User: A phenylalanine in a loop stands out at this site, with several aspartates nearby. The target is a nucleotidyltransferase domain-containing protein from an Alphaproteobacteria bacterium, and the binder is a nanobody.

Target sequence: MHTISEPFEAARFAASVVRRHIPDPSYKVFLFGSRADGSAHERSDIDIGIEGPAPVASAILAAIEDDLEEAPTLYSFDFVDFSRLPEKVRQVAQTRTSL

Starting nanobody: QVQLQESGGGLVEAGGSLRLSCLGSGLDYKILIAGWFRQAPGKEREFVASILWRDPGTNYADSVKGRFTISRDNAKNTVYLQMSSLKPEDTAVYYCAGATSGPSAVWGQGTQVTVSS

The predicted pose of the binder on its target:
Amino acid sequence: MHTISEPFEAARFAASVVRRHIPDPSYKVFLFGSRADGSAHERSDIDIGIEGPAPVASAILAAIEDDLEEAPTLYSFDFVDFSRLPEKVRQVAQTRTSL
Amino acid sequence: QVQLQESGGGLVEAGGSLRLSCLGSGLDYKILIAGWFRQAPGKEREFVASILWRDPGTNYADSVKGRFTISRDNAKNTVYLQMSSLKPEDTAVYYCAGATSGPSAVWGQGTQVTVSS
């Protein structure tokens, strides 16, 4: 039984889940928040963002969230479609790490 | 459903201070990014500040940097905007906004802030 214990490995696994549902390369998948800027605590969630030319369909977002809840890791993921947010709100995620 | 409710607006003299609150409520929701926007009469709604809900991270419009502070109290599901050194130009309806998990963004109803000279 394999559990992903390293947070960046867990983030890359989450990105692979996203890519299964959204293979279009015009959508960028990235880590943001404390894991991206190096300020994360051991218990910090893993914040995953996606951004592309159009909002992602609600059914696709739900499927991604369901698959992430089954990920073989102790970390919790937060998943945000930045394409649905006003541009200035997106500026909160100034530090991003491409996944 | 997630709902946002602003409070704390009012009339204040220039140079004064005011604290806005934004209470979130709703079943089975998570706010991931919260923000404050404002709209003066005859102008477009503009960004004021935003904050990440669970991690460090804030952003401010240049016009409010050094005077306004956004903060949160996760236990109370509340986001605050502490406004100091207020100017008449800060007069506007202030709106709280939140990005939630899943497909939604939500807005509050707004609270009026009036700064007299």

Where do they meet?

Expert: That phenylalanine is the target's F32. With both chains numbered sequentially, the binder's CDR1 lies against target D78, V80 and F82, and CDR2 reaches F32, V92 and the aspartates. CDR3 touches L85, while the framework covers K88 and V89. All structures and binding effects here are model predictions, so experiments might show something different. Each variant is compared with the reference, the best design so far.

User: What about L52I with D55S in CDR2? L52 packs against target F32 and V92, while D55 hydrogen-bonds to S34 near the like-charged D47.

Expert: Predicted affinity holds about steady, so the reference stays. I52 keeps both contacts, and S55 rests on target G33. Relief from charge repulsion may offset the lost hydrogen bond.

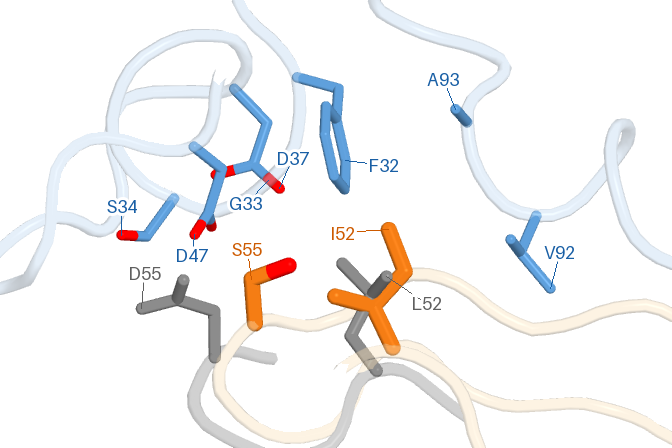
Binder L52I and D55S near target F32, S34 and V92, with old side chains gray, new ones orange and target residues blue. Here and below, any dashes link polar atoms that lie close in one sampled model; the text goes by what most predictions agree on, which may be fewer bonds.

User: Suppose that pair comes with T100P? T100, in CDR3, has no lasting target contact.

Expert: Predicted affinity decreases, and no reliable binding pose emerges. The pair alone is neutral, which implicates proline, perhaps because it restricts the loop's backbone.

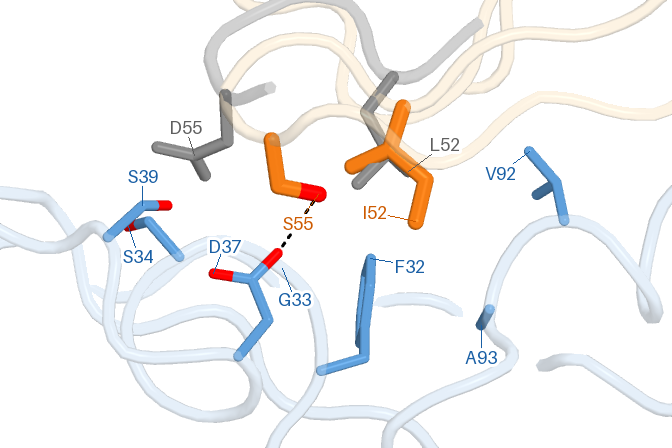
Binder L52I and D55S near target F32, G33 and V92.

User: S50 in CDR2 only grazes target K88, V89 and V92. What does S50N do?

Expert: This replacement decreases predicted affinity and leaves the pose uncertain. There may be little room for anything larger than serine against this helix.

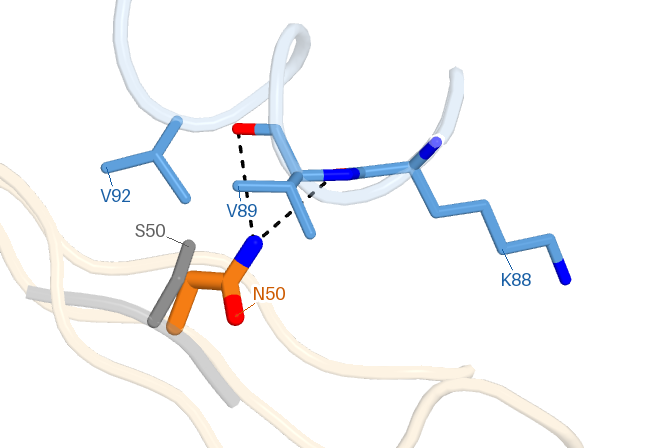
Binder S50N beside target K88, V89 and V92.

User: And R54Y? R54 forms salt bridges from CDR2 to target D45 and D78.

Expert: Predicted affinity decreases, with no dependable pose. Tyrosine gives up the charge pairing, and its bulky ring probably suits this acidic patch poorly.

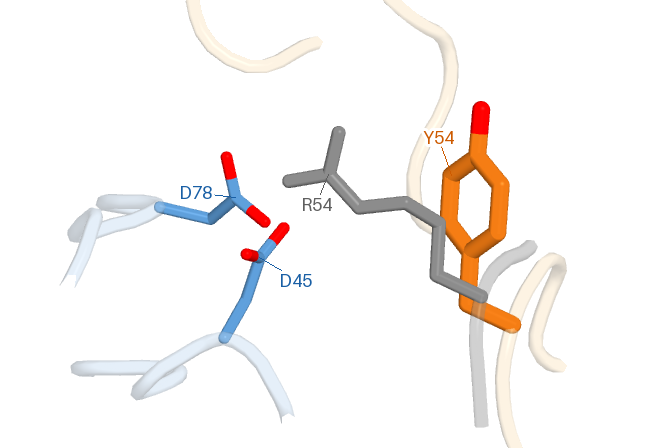
Binder R54Y beside target D45 and D78.

User: In CDR1, L32 lies against target D78 and V80. How does L32V fare?

Expert: It increases predicted affinity and becomes the reference. V32 retains both contacts and adds the target's F32, so the shorter, branched side chain may fit more snugly.

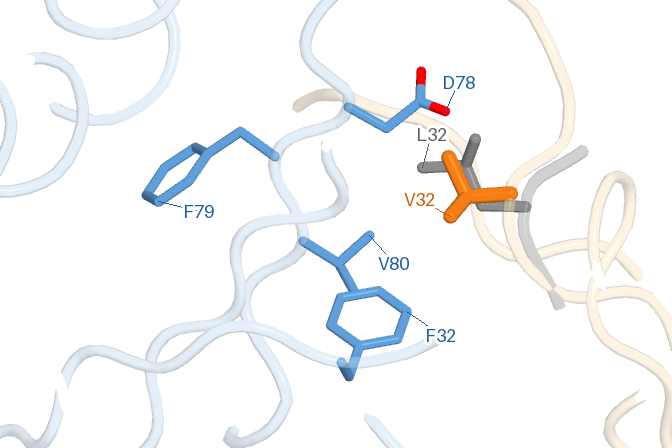
Binder L32V among target F32, D78 and V80.

User: G57 in CDR2 just brushes target V92. What happens with G57L?

Expert: The result is a decrease in predicted affinity. L57 presses on target G33 and D37, while binder D55 and S101 lose hydrogen bonds to the target backbone. A nonpolar side chain is probably a poor neighbor for D37's charge.

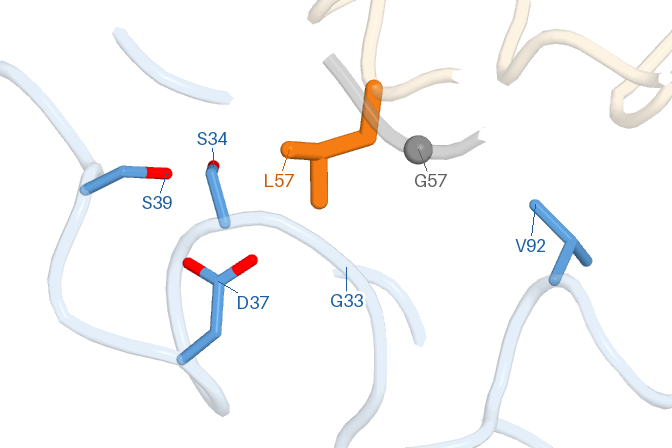
Binder G57L near target G33, D37 and V92.

User: What about D55S with A105F? D55 touches target G33 and bonds to S34, still near D47, while A105 in CDR3 has no consistent partner.

Expert: Predicted affinity increases, and both replacements carry forward. S55 sits against target G33 and S34 without the repulsive charge, and F105 meets P86, although some other CDR3 contacts disappear. New hydrophobic packing plausibly helps, but neither replacement is tested alone.

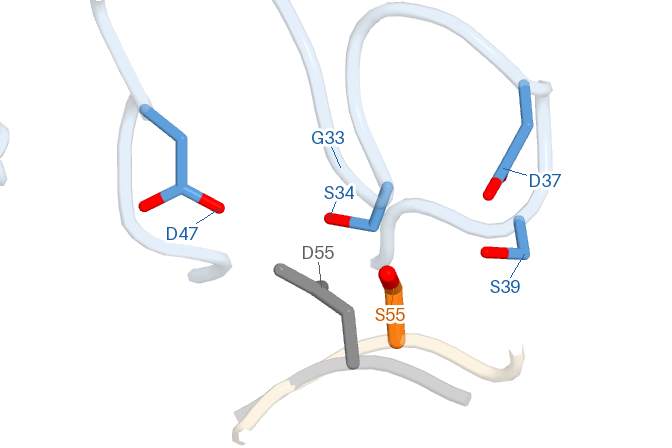
Binder D55S near target G33, S34 and D47.

User: Back at G57, with its faint contact to target V92, what does G57Q give?

Expert: An increase in predicted affinity makes this the reference. Q57 hydrogen-bonds to target D37 and the backbone of Q94 and T95, and binder S55 now bonds to D37 too. Glutamine's amide can both donate and accept hydrogen bonds, which likely explains the contrast with leucine.

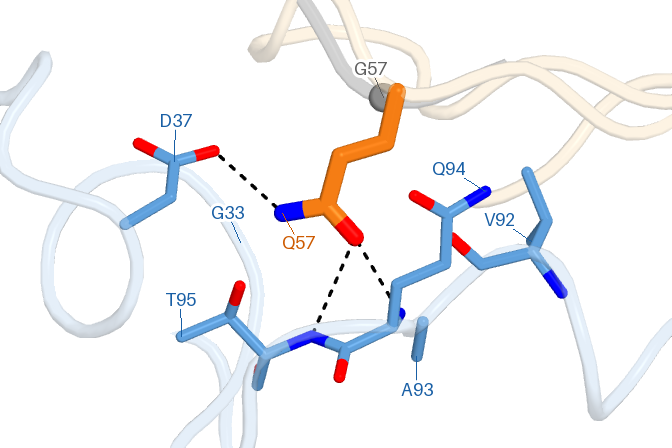
Binder G57Q near target D37, Q94 and T95.

User: N59 in CDR2 bonds to the backbone of target K88 and touches V92. How about N59L?

Expert: Predicted affinity is essentially unchanged, and N59 stays. Leucine lies against target K88, Q91 and V92, apparently trading a hydrogen bond for packing of similar value.

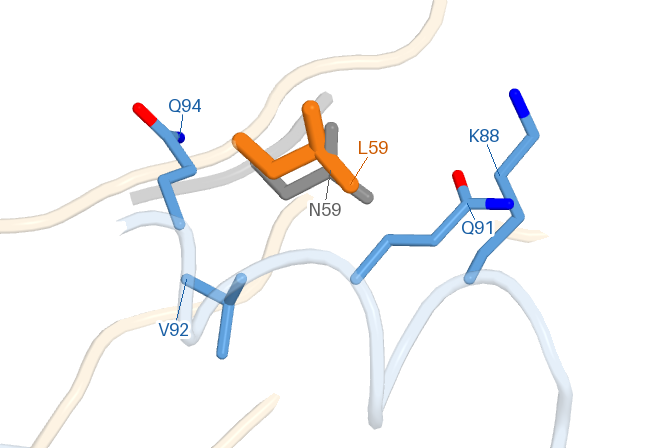
Binder N59L beside target K88, Q91 and V92.

User: And P56K? This CDR2 proline hardly reaches target D37 and S39.

Expert: Here predicted affinity decreases. K56 finds no stable partner. Binder R54 gains a salt bridge to target D47, but S55 loses its bond to D37 and Q57 its backbone bonds. Proline may hold the loop in shape for its neighbors.

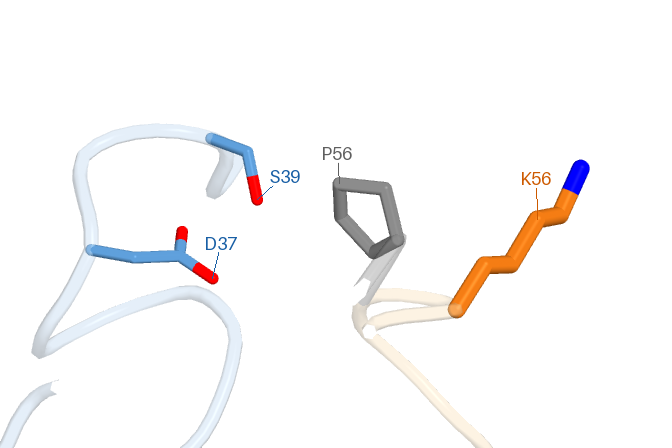
Binder P56K near target D37 and S39.

User: What of Q57H with F105M? Q57 bonds to target D37, Q94 and T95, and F105 now covers L85, P86 and V89.

Expert: Together they decrease predicted affinity. H57 keeps D37 but misses the backbone of Q94 and T95, while M105 lets go of V89. Either loss could be responsible.

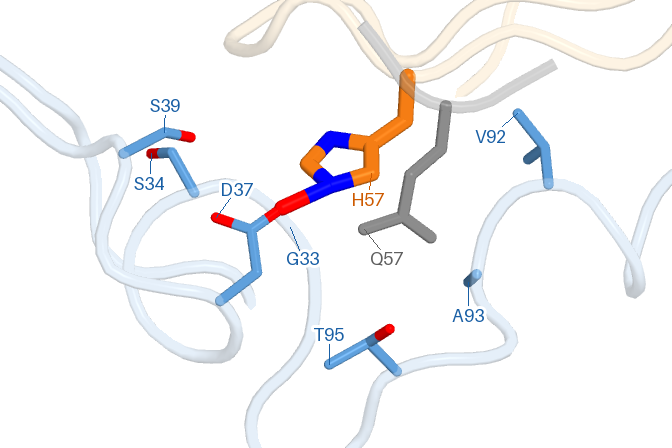
Binder Q57H near target D37 and T95.

User: Take S101Y with F105Y in CDR3. S101 touches target D78 and bonds to E65 and the F79 backbone, while F105 has the same hydrophobic patch.

Expert: Predicted affinity decreases for this variant. Y101 rests on target E65 and D78 without serine's hydrogen bonds, and Y105 loses V89. A ring may be too large at 101, or a hydroxyl unwelcome at 105.

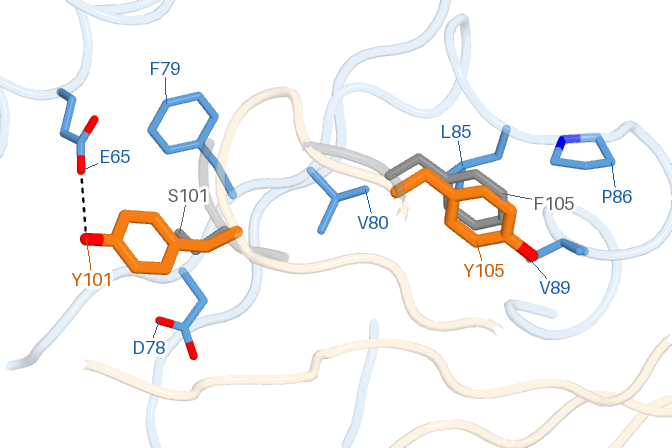
Binder S101Y and F105Y near target E65, F79, L85 and V89.

User: What if L52I, R54S and P103K come together? L52 touches target F32 and V92, R54 pairs with D45 and D78, and P103 in CDR3 lies on L61.

Expert: Predicted affinity increases, and all three enter the reference. I52 adds target G33 and A93 to the old contacts. S54 hydrogen-bonds to D47 and the S34 backbone, while K103 only skims E65 and R84. Binder S104 also gains a bond to R84. Credit cannot be divided, but arginine appears dispensable here when a small polar residue finds other partners.

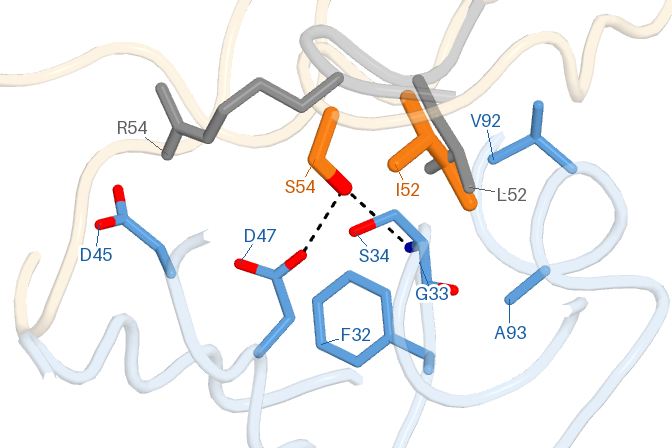
Binder L52I and R54S near target F32, S34, D47 and A93.

User: S50 now sits against target V92. What does S50R do?

Expert: Predicted affinity decreases sharply. R50 touches target Q91 and V92 and bonds to the K88 and Q91 backbone, but framework residues F37 and F47 lose contacts with the target, and Q57 loses its bond to D37. The long side chain probably props the surfaces apart.

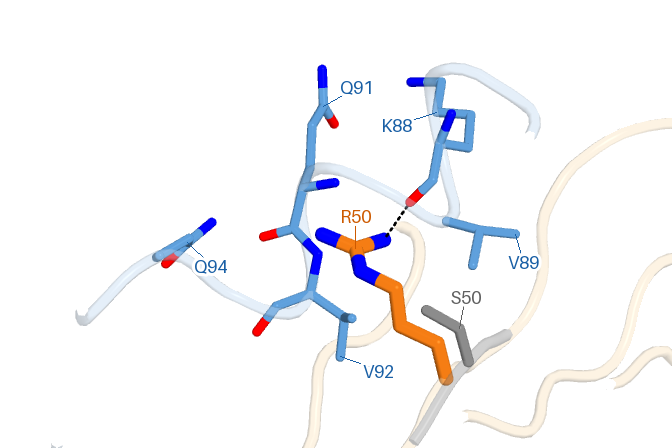
Binder S50R against target K88, Q91 and V92.

User: And K103Q, given K103's marginal contact with target E65 and R84?

Expert: There is no appreciable change in predicted affinity, so the reference stands. Q103 has no persistent contact, suggesting that lysine's charge contributes little.

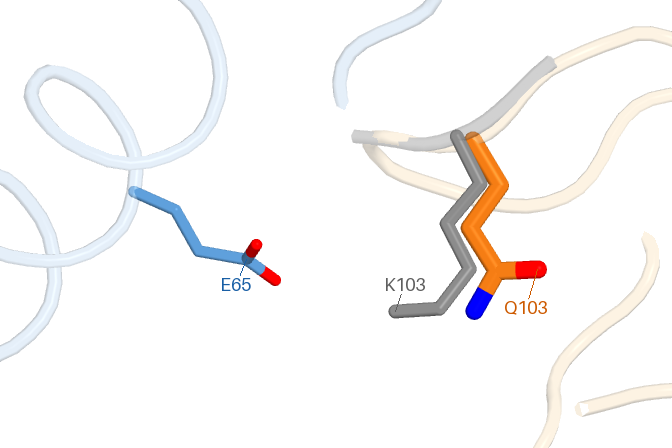
Binder K103Q near target E65.

User: How about I33Y, S50W and Q57W? I33 in CDR1 contacts target F32, F82 and V92, S50 touches V92, and Q57 bonds to D37, Q94 and T95.

Expert: A large decrease in predicted affinity follows, with no credible pose. These big aromatic rings likely overcrowd the interface, though none can be singled out.

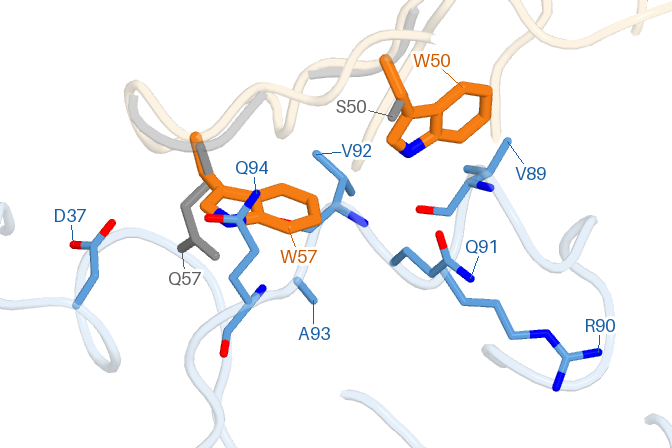
Binder Q57W and S50W, laid onto the earlier design's pose, near target D37, V89 and V92.

User: Consider N59M, A99M and G102V. N59 still meets target K88 and V92. In CDR3, A99 grazes V80 and L85, and G102 forms a backbone-to-backbone hydrogen bond with F79.

Expert: The combination decreases predicted affinity. M59 packs against target Q91, V92 and Q94, and M99 against V80 and L85. However, V102 loses its bond to F79, as does binder S101, and S104 releases R84. Glycine may permit a backbone shape that valine resists, although the methionines could share the blame.

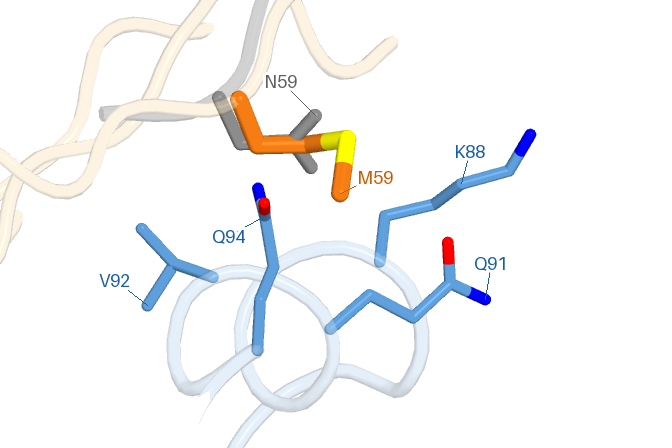
Binder N59M beside target Q91, V92 and Q94.

User: What about W53M, K103Q and S104D? W53 in CDR2 has no regular target contact, K103 skims E65 and R84, and S104 hydrogen-bonds to R84.

Expert: Predicted affinity increases, and the replacements are kept. D104 forms a salt bridge with target R84, and binder S101 bonds to E65. M53 makes no steady contact, and Q103 scarcely reaches R84. Since K103Q alone is neutral, the salt bridge is a plausible cause, though an indirect effect of W53M remains possible.

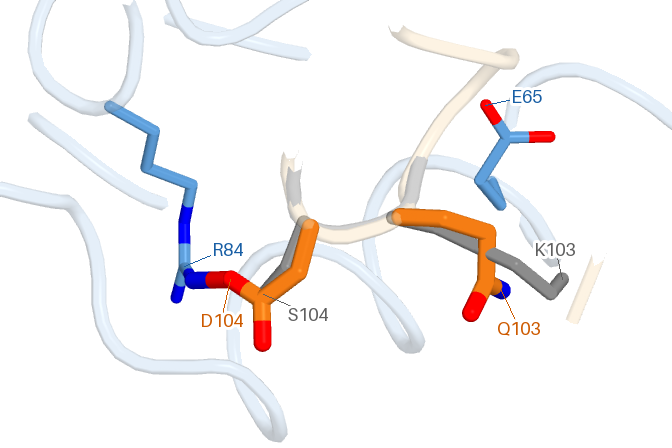
Binder S104D and K103Q near target E65 and R84.

User: Which design is best overall?

Expert: That variant, whose predicted affinity is far above the start's and whose interface is modelled with confidence. It carries L32V, L52I, W53M, R54S, D55S, G57Q, P103Q, S104D and A105F.

Final nanobody: QVQLQESGGGLVEAGGSLRLSCLGSGLDYKIVIAGWFRQAPGKEREFVASIIMSSPQTNYADSVKGRFTISRDNAKNTVYLQMSSLKPEDTAVYYCAGATSGQDFVWGQGTQVTVSS

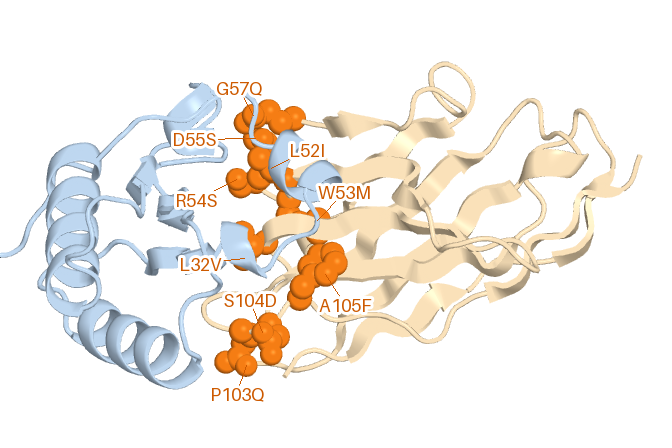
The whole final complex, with the target pale blue, the binder pale orange and side chains that differ from the start as orange spheres.

User: So what does this target want from a binder?

Expert: The predictions favor compact, branched hydrophobic residues, binder V32, I33 and I52, around the target's F32 and the nearby V80, F82 and V92. Phenylalanines at binder positions 37, 47 and 105 cover the patch running from target L85 to V89.

Polar partners suit the surrounding residues. Binder serines at 54 and 55 meet target D47 and D37, and glutamine at 57 bridges D37 and the Q94 and T95 backbone. Binder K30 pairs with target D45 and D78, and D104 with R84, while the small S101 and G102 bond to the target's F79 backbone. Position 59 accepts asparagine or leucine, and 103 lysine or glutamine.

The predictions argue against enlarging binder S50, placing tyrosine at 54 or leucine at 57, swapping P56 for lysine, and putting proline at 100. Bulk at 101 or 102 also looks unfavorable, though that evidence comes only from combined replacements.